Biochemist: This site on EngB, a probable GTP-binding protein from Burkholderiales, mixes greasy side chains with charges and amides on a mostly helical surface. How does a nanobody cover the hydrophobic part while giving the polar groups partners?

The target sequence is: MPQTPAPASAAPSLPTSEDRVALAWMHTARFLTTASTLNQLPTVTVPEIAFVGRSNAGKSTAINTLTQQRQLAFASKKPGRTQHINLFALGKQGVTDAVLADLPGYGYAAVSREDKLRWQRVMLNYLVQRESLSAFVLLCDPRLGLTELDEALLDALRPRVQAGLRFLVLLTKADKLTRAEQAKALSIVRLQAGGGEVRLFSALKKQGVTEVAHLLWQWTHPAGAATTDEPTLVTQVP

The starting nanobody is: QVQLVESGGGLVQVGGSLRLSCVVSGSYPSFAIMGWYRQAPGKRREMVADIMGKSVTDYAGSVKGRFTISRDNAKKTSYLQMNNVKPEDTGVYYCRLDYIEPYWGQGTQVTVSS

The predicted pose of the binder on its target:
Amino acid sequence: MPQTPAPASAAPSLPTSEDRVALAWMHTARFLTTASTLNQLPTVTVPEIAFVGRSNAGKSTAINTLTQQRQLAFASKKPGRTQHINLFALGKQGVTDAVLADLPGYGYAAVSREDKLRWQRVMLNYLVQRESLSAFVLLCDPRLGLTELDEALLDALRPRVQAGLRFLVLLTKADKLTRAEQAKALSIVRLQAGGGEVRLFSALKKQGVTEVAHLLWQWTHPAGAATTDEPTLVTQVP
Amino acid sequence: QVQLVESGGGLVQVGGSLRLSCVVSGSYPSFAIMGWYRQAPGKRREMVADIMGKSVTDYAGSVKGRFTISRDNAKKTSYLQMNNVKPEDTGVYYCRLDYIEPYWGQGTQVTVSS
């Protein structure tokens, strides 16, 4: 068996076996619950990953692309539910080993002031206090970079990040940039974020899909965690 | 715990200017909304202005163009610059922080005299 693989830089598109596992895992996503207040959320004992960002950053499309479910995020957009947190379970054969949280977008000018205030309190309380939250994905349009609101959110979460909360800044709509613009956006956003991971993403061209799935898999299934090979989900509060 | 302390109130002549300050002790995330509300005698407390981040602002129609809200996150301070004040601007001005839960200051009196 040859020991020398092809140079990694020359064949970036070929998925590894772990890449295939991560993609298959992402495709297990299924609706778990929706909540308009934090006390409606179940207690979760498996890793939880939140998707956050400005309303126009492409979050619903990114979730649907990663999970290959066109309608998964659409259910959260129904009238009267624009300010809900939607939870999705991940795991093969119905055994949940991670949870995704789809948070409503921020900075949306069309909502009433009352809804904006309520949403901000609910979202901030979730992000600051949710014990099961182990990572978040911040969706960002690379043509804008991290906006003032994005940076303010990162600053608010900095104490949790210092305590181990992981994050990914996902530069959506990368297909609208040239390769040179993509490289520039990566450099600028890495500096703005001051940590975490930064990746390019295009739902249209499926750019970055495998890489993101693999990263989220690694964050929820760390190497050397053999003593925790059976994650437990607590779906009911006593 | 979070505490809010307003200052800068007082007597101001019609057409004059006044700057209110609100200092926050405890957690002060810049993503949280800072706001100013006011209550005139015999009236309900009403929103005057709020700010999310450094520049996402909203104003009551009666003060738009005359008042400016700002914040200095390093000093954990919100400001309300009141220009061209009118008699109807008289009232107690309250600072509010919308974070984990709403927090209010104790208020500072503004009196506009002719």

Structural biologist: Every structure and outcome here is computed, so experiments might tell a different story. Numbering is sequential along each chain, without an antibody scheme; the residues we discuss from 106 upward are the target's, and the lower ones are the binder's. At the start, F31 in CDR1 sits among target Y106, Q120, M123, L124, A152 and L153. CDR2 reaches R113, E148 and L149, while CDR3 meets R121 and N125.

Biochemist: What does Y99D in CDR3 do?

Structural biologist: Computed binding goes down. The tyrosine only grazes target R121, L124, N125 and V128, and the aspartate design has no reliable placement. A charge may be unwelcome beside that leucine and valine.

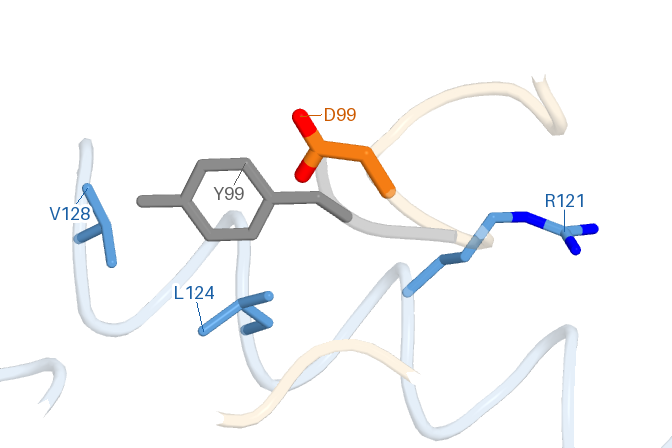
Y99D near target R121, L124 and V128, with the old side chain gray, the new one orange and target residues blue. Only one of the repeated predictions is pictured each time, with dashes for its possible hydrogen bonds; a bond that most other predictions lack is treated as absent in the text.

Biochemist: And next door, I100D?

Structural biologist: It ranks worse. The isoleucine lies against target N125 and Q129, with a backbone hydrogen bond to N125. The mutant's pose is uncertain, so lost nonpolar packing is only a plausible cause.

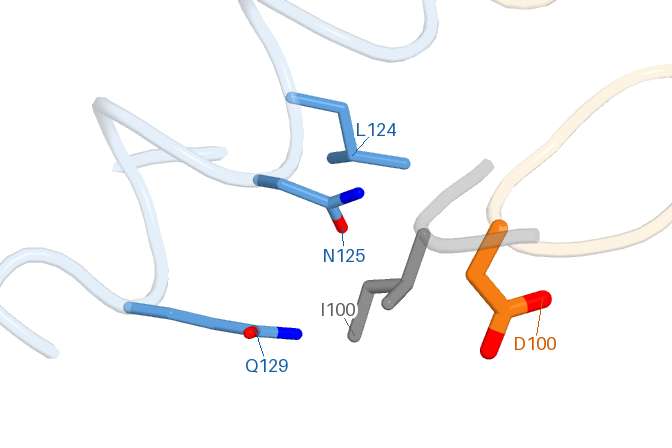
I100D with target L124, N125 and Q129.

Biochemist: How about D50E in CDR2?

Structural biologist: That design comes out behind in the prediction. D50 forms a salt bridge with target R113. Glutamate keeps the charge but yields no trustworthy pose, which suggests that reach matters too.

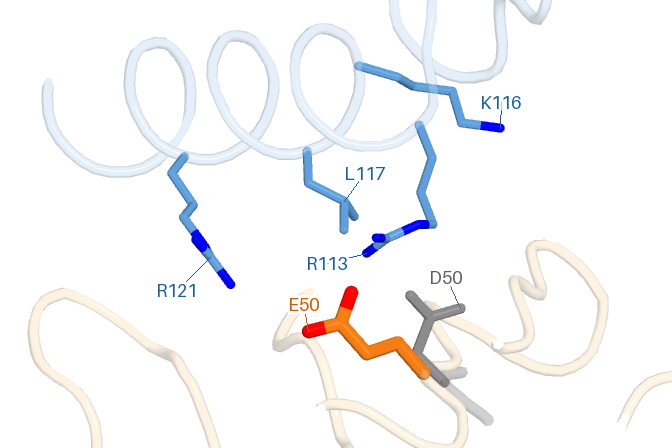
D50E with target R113, K116, L117 and R121.

Biochemist: What happens with Y99F?

Structural biologist: It underperforms in silico and cannot be placed with confidence. Only the hydroxyl is removed, and tyrosine's light contacts don't explain the loss. The starting design remains the parent sequence.

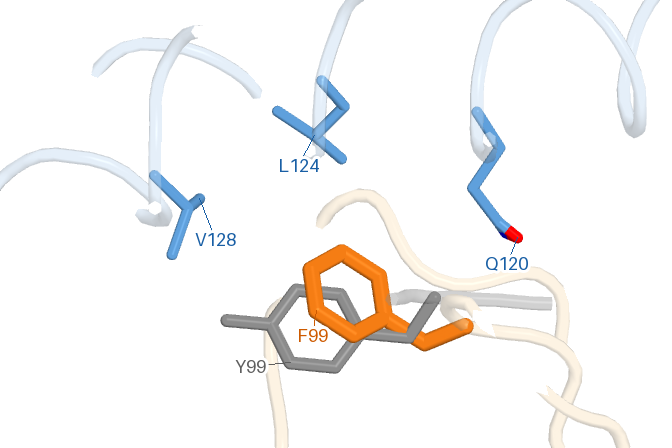
Y99F with target Q120, L124 and V128.

Biochemist: And I100L?

Structural biologist: Predicted affinity increases, making this the parent sequence. Leucine keeps the backbone hydrogen bond and packing with target N125 but lets go of Q129. Meanwhile, binder D98 gains contact with target L117, and Y99 with L124. Moving the side chain's branch outward may help CDR3 settle against the helix.

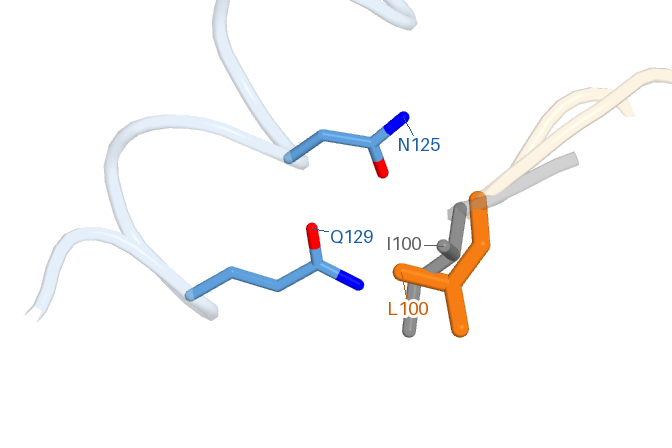
I100L with target N125 and Q129.

Biochemist: What about M52R in CDR2?

Structural biologist: It comes out ahead in the prediction and joins I100L in the parent sequence. Methionine rests against target Q120 and L149; arginine still touches L149 and hydrogen-bonds to Q120. A hydrocarbon stem with a polar tip seems suited to that pair. Elsewhere, binder D50 gains packing with R113 and L100 with L124, while P29 leaves A156.

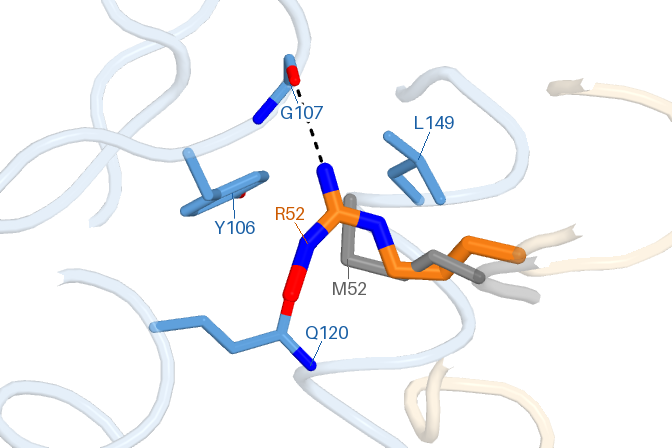
M52R with target Y106, G107, Q120 and L149.

Biochemist: How does Y28I in CDR1 fare?

Structural biologist: It ranks about the same and is not kept. Neither side chain touches the target consistently. Binder S30 picks up target A152, while D50 loses a salt bridge that it makes to K116 in the parent sequence.

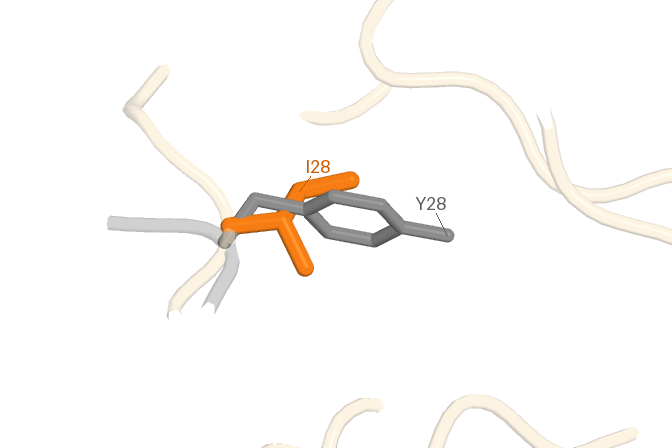
Y28I, with no target residue near enough to draw.

Biochemist: And V56I in CDR2?

Structural biologist: Computed binding is essentially unchanged, so valine stays. Both residues lean on target E148 and L149. Valine's backbone hydrogen bond to E148 disappears, as does the bridge from D50 to K116, with no evident net cost.

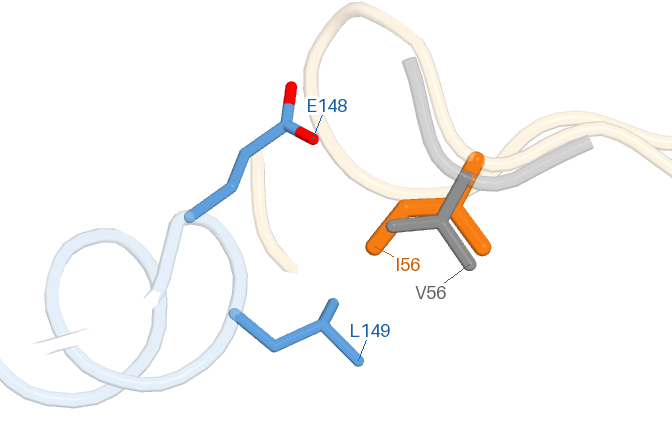
V56I with target E148 and L149.

Biochemist: What does R52I do?

Structural biologist: Predicted affinity decreases. Isoleucine keeps contact with target L149 but cannot hydrogen-bond to Q120 through its side chain. Taken with methionine, that points to a role for arginine's polar tip. Other contacts shift too: binder D58 engages R113, but Y37 loses R113, D50 loses K116 and D98 loses L117.

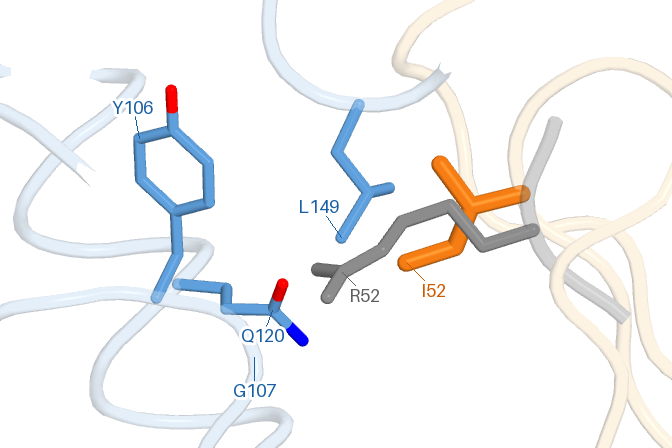
R52I with target Y106, G107, Q120 and L149.

Biochemist: What about the neighboring mutation, G53K?

Structural biologist: It ranks far worse. Glycine just brushes target E148 and L149. Lysine lies against E148 without forming a salt bridge, and binder K54 loses its backbone hydrogen bond to that glutamate. Target R113 also trades contacts with Y37 and D50 for D58. The added bulk probably disturbs the loop, despite the complementary charge.

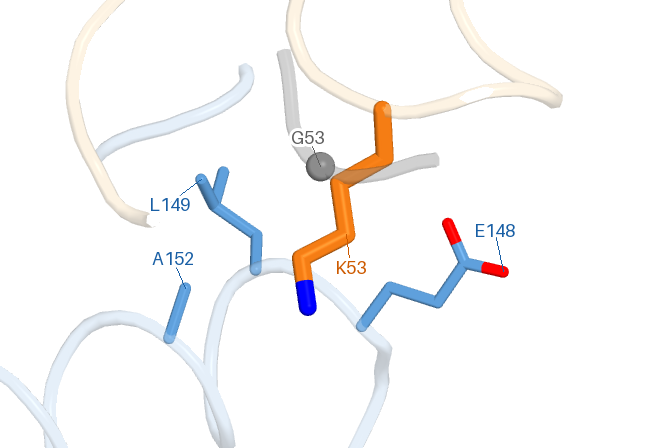
G53K with target E148, L149 and A152.

Biochemist: And G53S?

Structural biologist: This design falls behind in the prediction, though less severely. Serine also touches target E148, and now binder S55 loses both its backbone and side-chain hydrogen bonds to it. Both substitutions suggest that glycine lets CDR2 fit around E148.

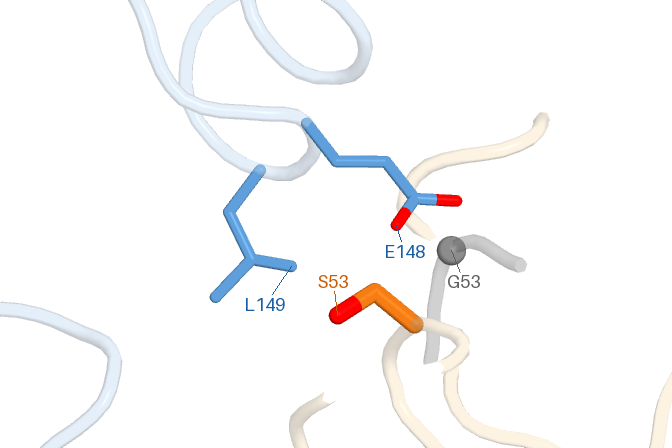
G53S with target E148 and L149.

Biochemist: Back in CDR3, what happens with D98M?

Structural biologist: Computed binding goes down sharply. Aspartate touches target L117 and forms a salt bridge with R121. The methionine design has no dependable pose, but losing the charge is a likely cause, especially with binder R96 near R121 in the starting structure.

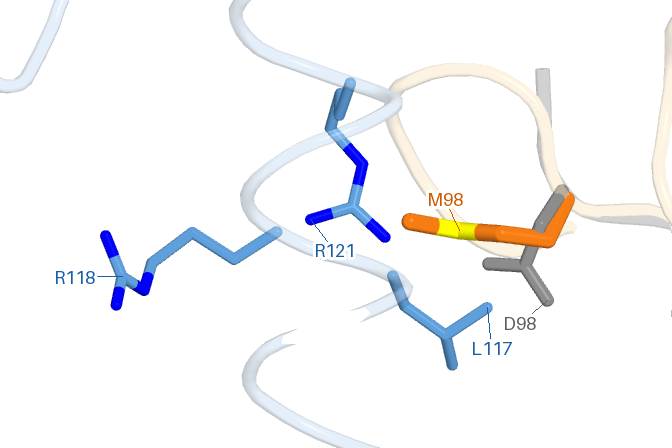
D98M laid onto the parent sequence's pose, with target L117, R118 and R121.

Biochemist: How does D50I do?

Structural biologist: It underperforms in silico. Aspartate pairs with target R113 and K116, whereas isoleucine merely skims L117. R113 turns to binder D58 and the backbone of Y59, losing its hydrogen bond to framework Y37. Those new partners apparently don't compensate.

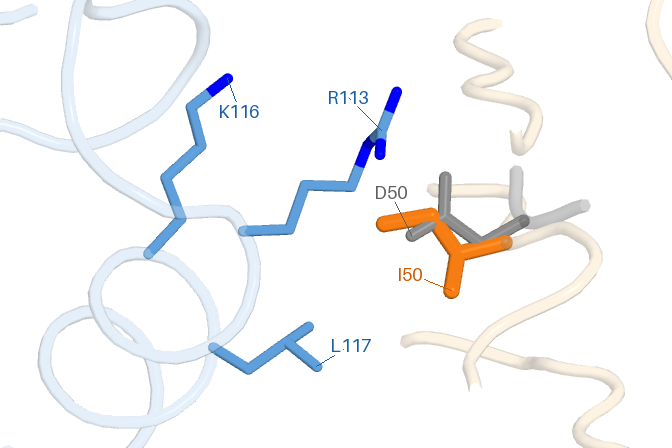
D50I with target R113, K116 and L117.

Biochemist: And L100Y?

Structural biologist: Predicted affinity decreases greatly. Leucine nestles against target L124, N125 and V128. Tyrosine keeps the backbone hydrogen bond to N125 but exchanges L124 for Q129, and binder F31 loses L124 as well. The ring may be too large to let the binder close over that leucine.

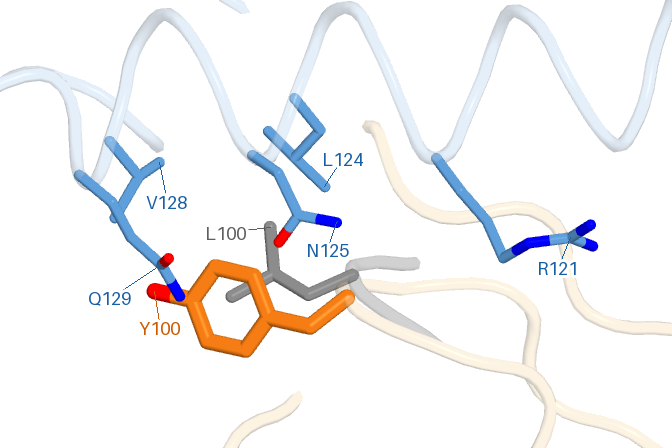
L100Y with target R121, L124, N125, V128 and Q129.

Biochemist: What about S30Q in CDR1?

Structural biologist: It comes out about level in the prediction, so serine stays. Glutamine turns a faint touch on target A152 into proper packing, but that contact seems to count for little.

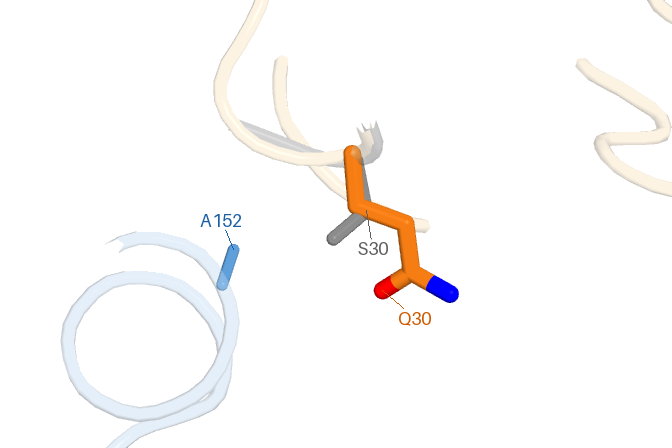
S30Q with target A152.

Biochemist: What does D50S do?

Structural biologist: It ranks far worse. The salt bridges to target R113 and K116 vanish, and serine makes no lasting contact. R113 again leaves binder Y37 for D58 and Y59. With glutamate and isoleucine also behind, these designs appear to favor both aspartate's charge and its length.

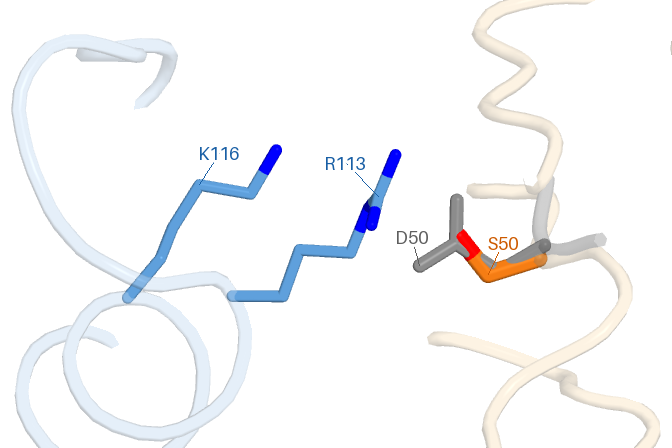
D50S with target R113 and K116.

Biochemist: And I33V in CDR1?

Structural biologist: It outperforms the parent sequence in silico and is kept. Isoleucine touches target L117 and Q120; valine retains only L117. Salt bridges form from binder D58 to R113 and from R96 to E114. In exchange, Y37 loses its hydrogen bond to R113, and D50 loses its packing there and its bridge to K116. The smaller side chain may permit a shift that pairs the charges more favorably.

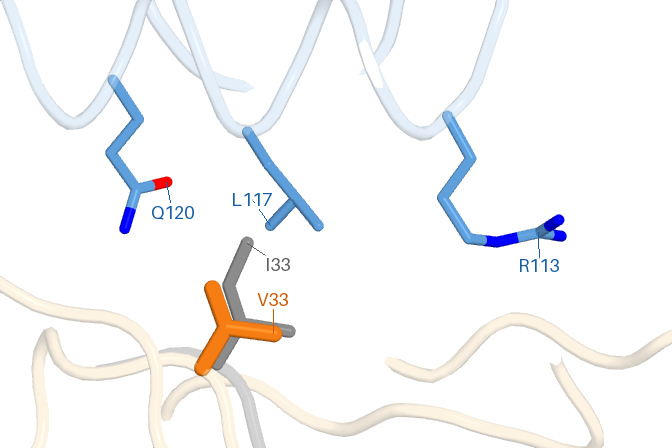
I33V with target R113, L117 and Q120.

Biochemist: Which design is best overall?

Structural biologist: I33V+M52R+I100L, which ranks far better than the start and has a confidently predicted interface.

Its sequence is: QVQLVESGGGLVQVGGSLRLSCVVSGSYPSFAVMGWYRQAPGKRREMVADIRGKSVTDYAGSVKGRFTISRDNAKKTSYLQMNNVKPEDTGVYYCRLDYLEPYWGQGTQVTVSS

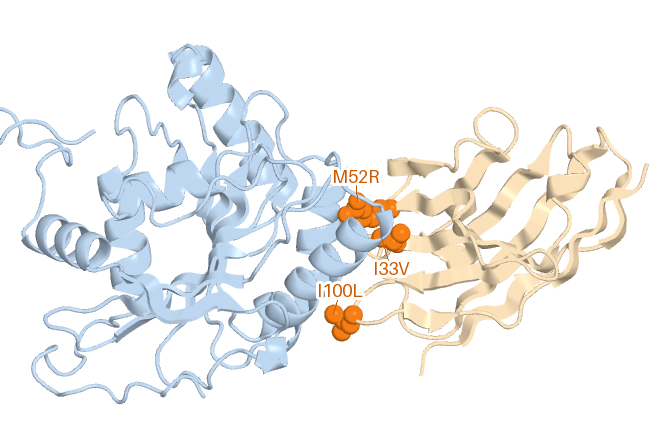
The whole final complex, with the target pale blue, the binder pale orange and the side chains of I33V+M52R+I100L as orange spheres.

Biochemist: So what does this target want from a binder?

Structural biologist: The predictions favor closely sized hydrophobic residues at the center. Binder F31, never varied here, sits among target Y106, M123, L124, L149 and L153. Valine at 33 suits L117, and leucine at 100 covers L124 and V128, with tyrosine preferred beside it at 99.

Around that center, they favor specific polar partners: arginine at 52 for target Q120, aspartate at 98 for R121, and glycine at 53, apparently so that K54 and S55 can hold E148. D58 and R96 pair with target R113 and E114. Aspartate is preferred at 50 too, although those comparisons precede I33V, and D50 is not among the final design's steady contacts.

The predictions argue against a side chain at 53, losing the acid at 98, and an aromatic ring or an acid at 100. The mutations tried at 28, 30 and 56 make little difference.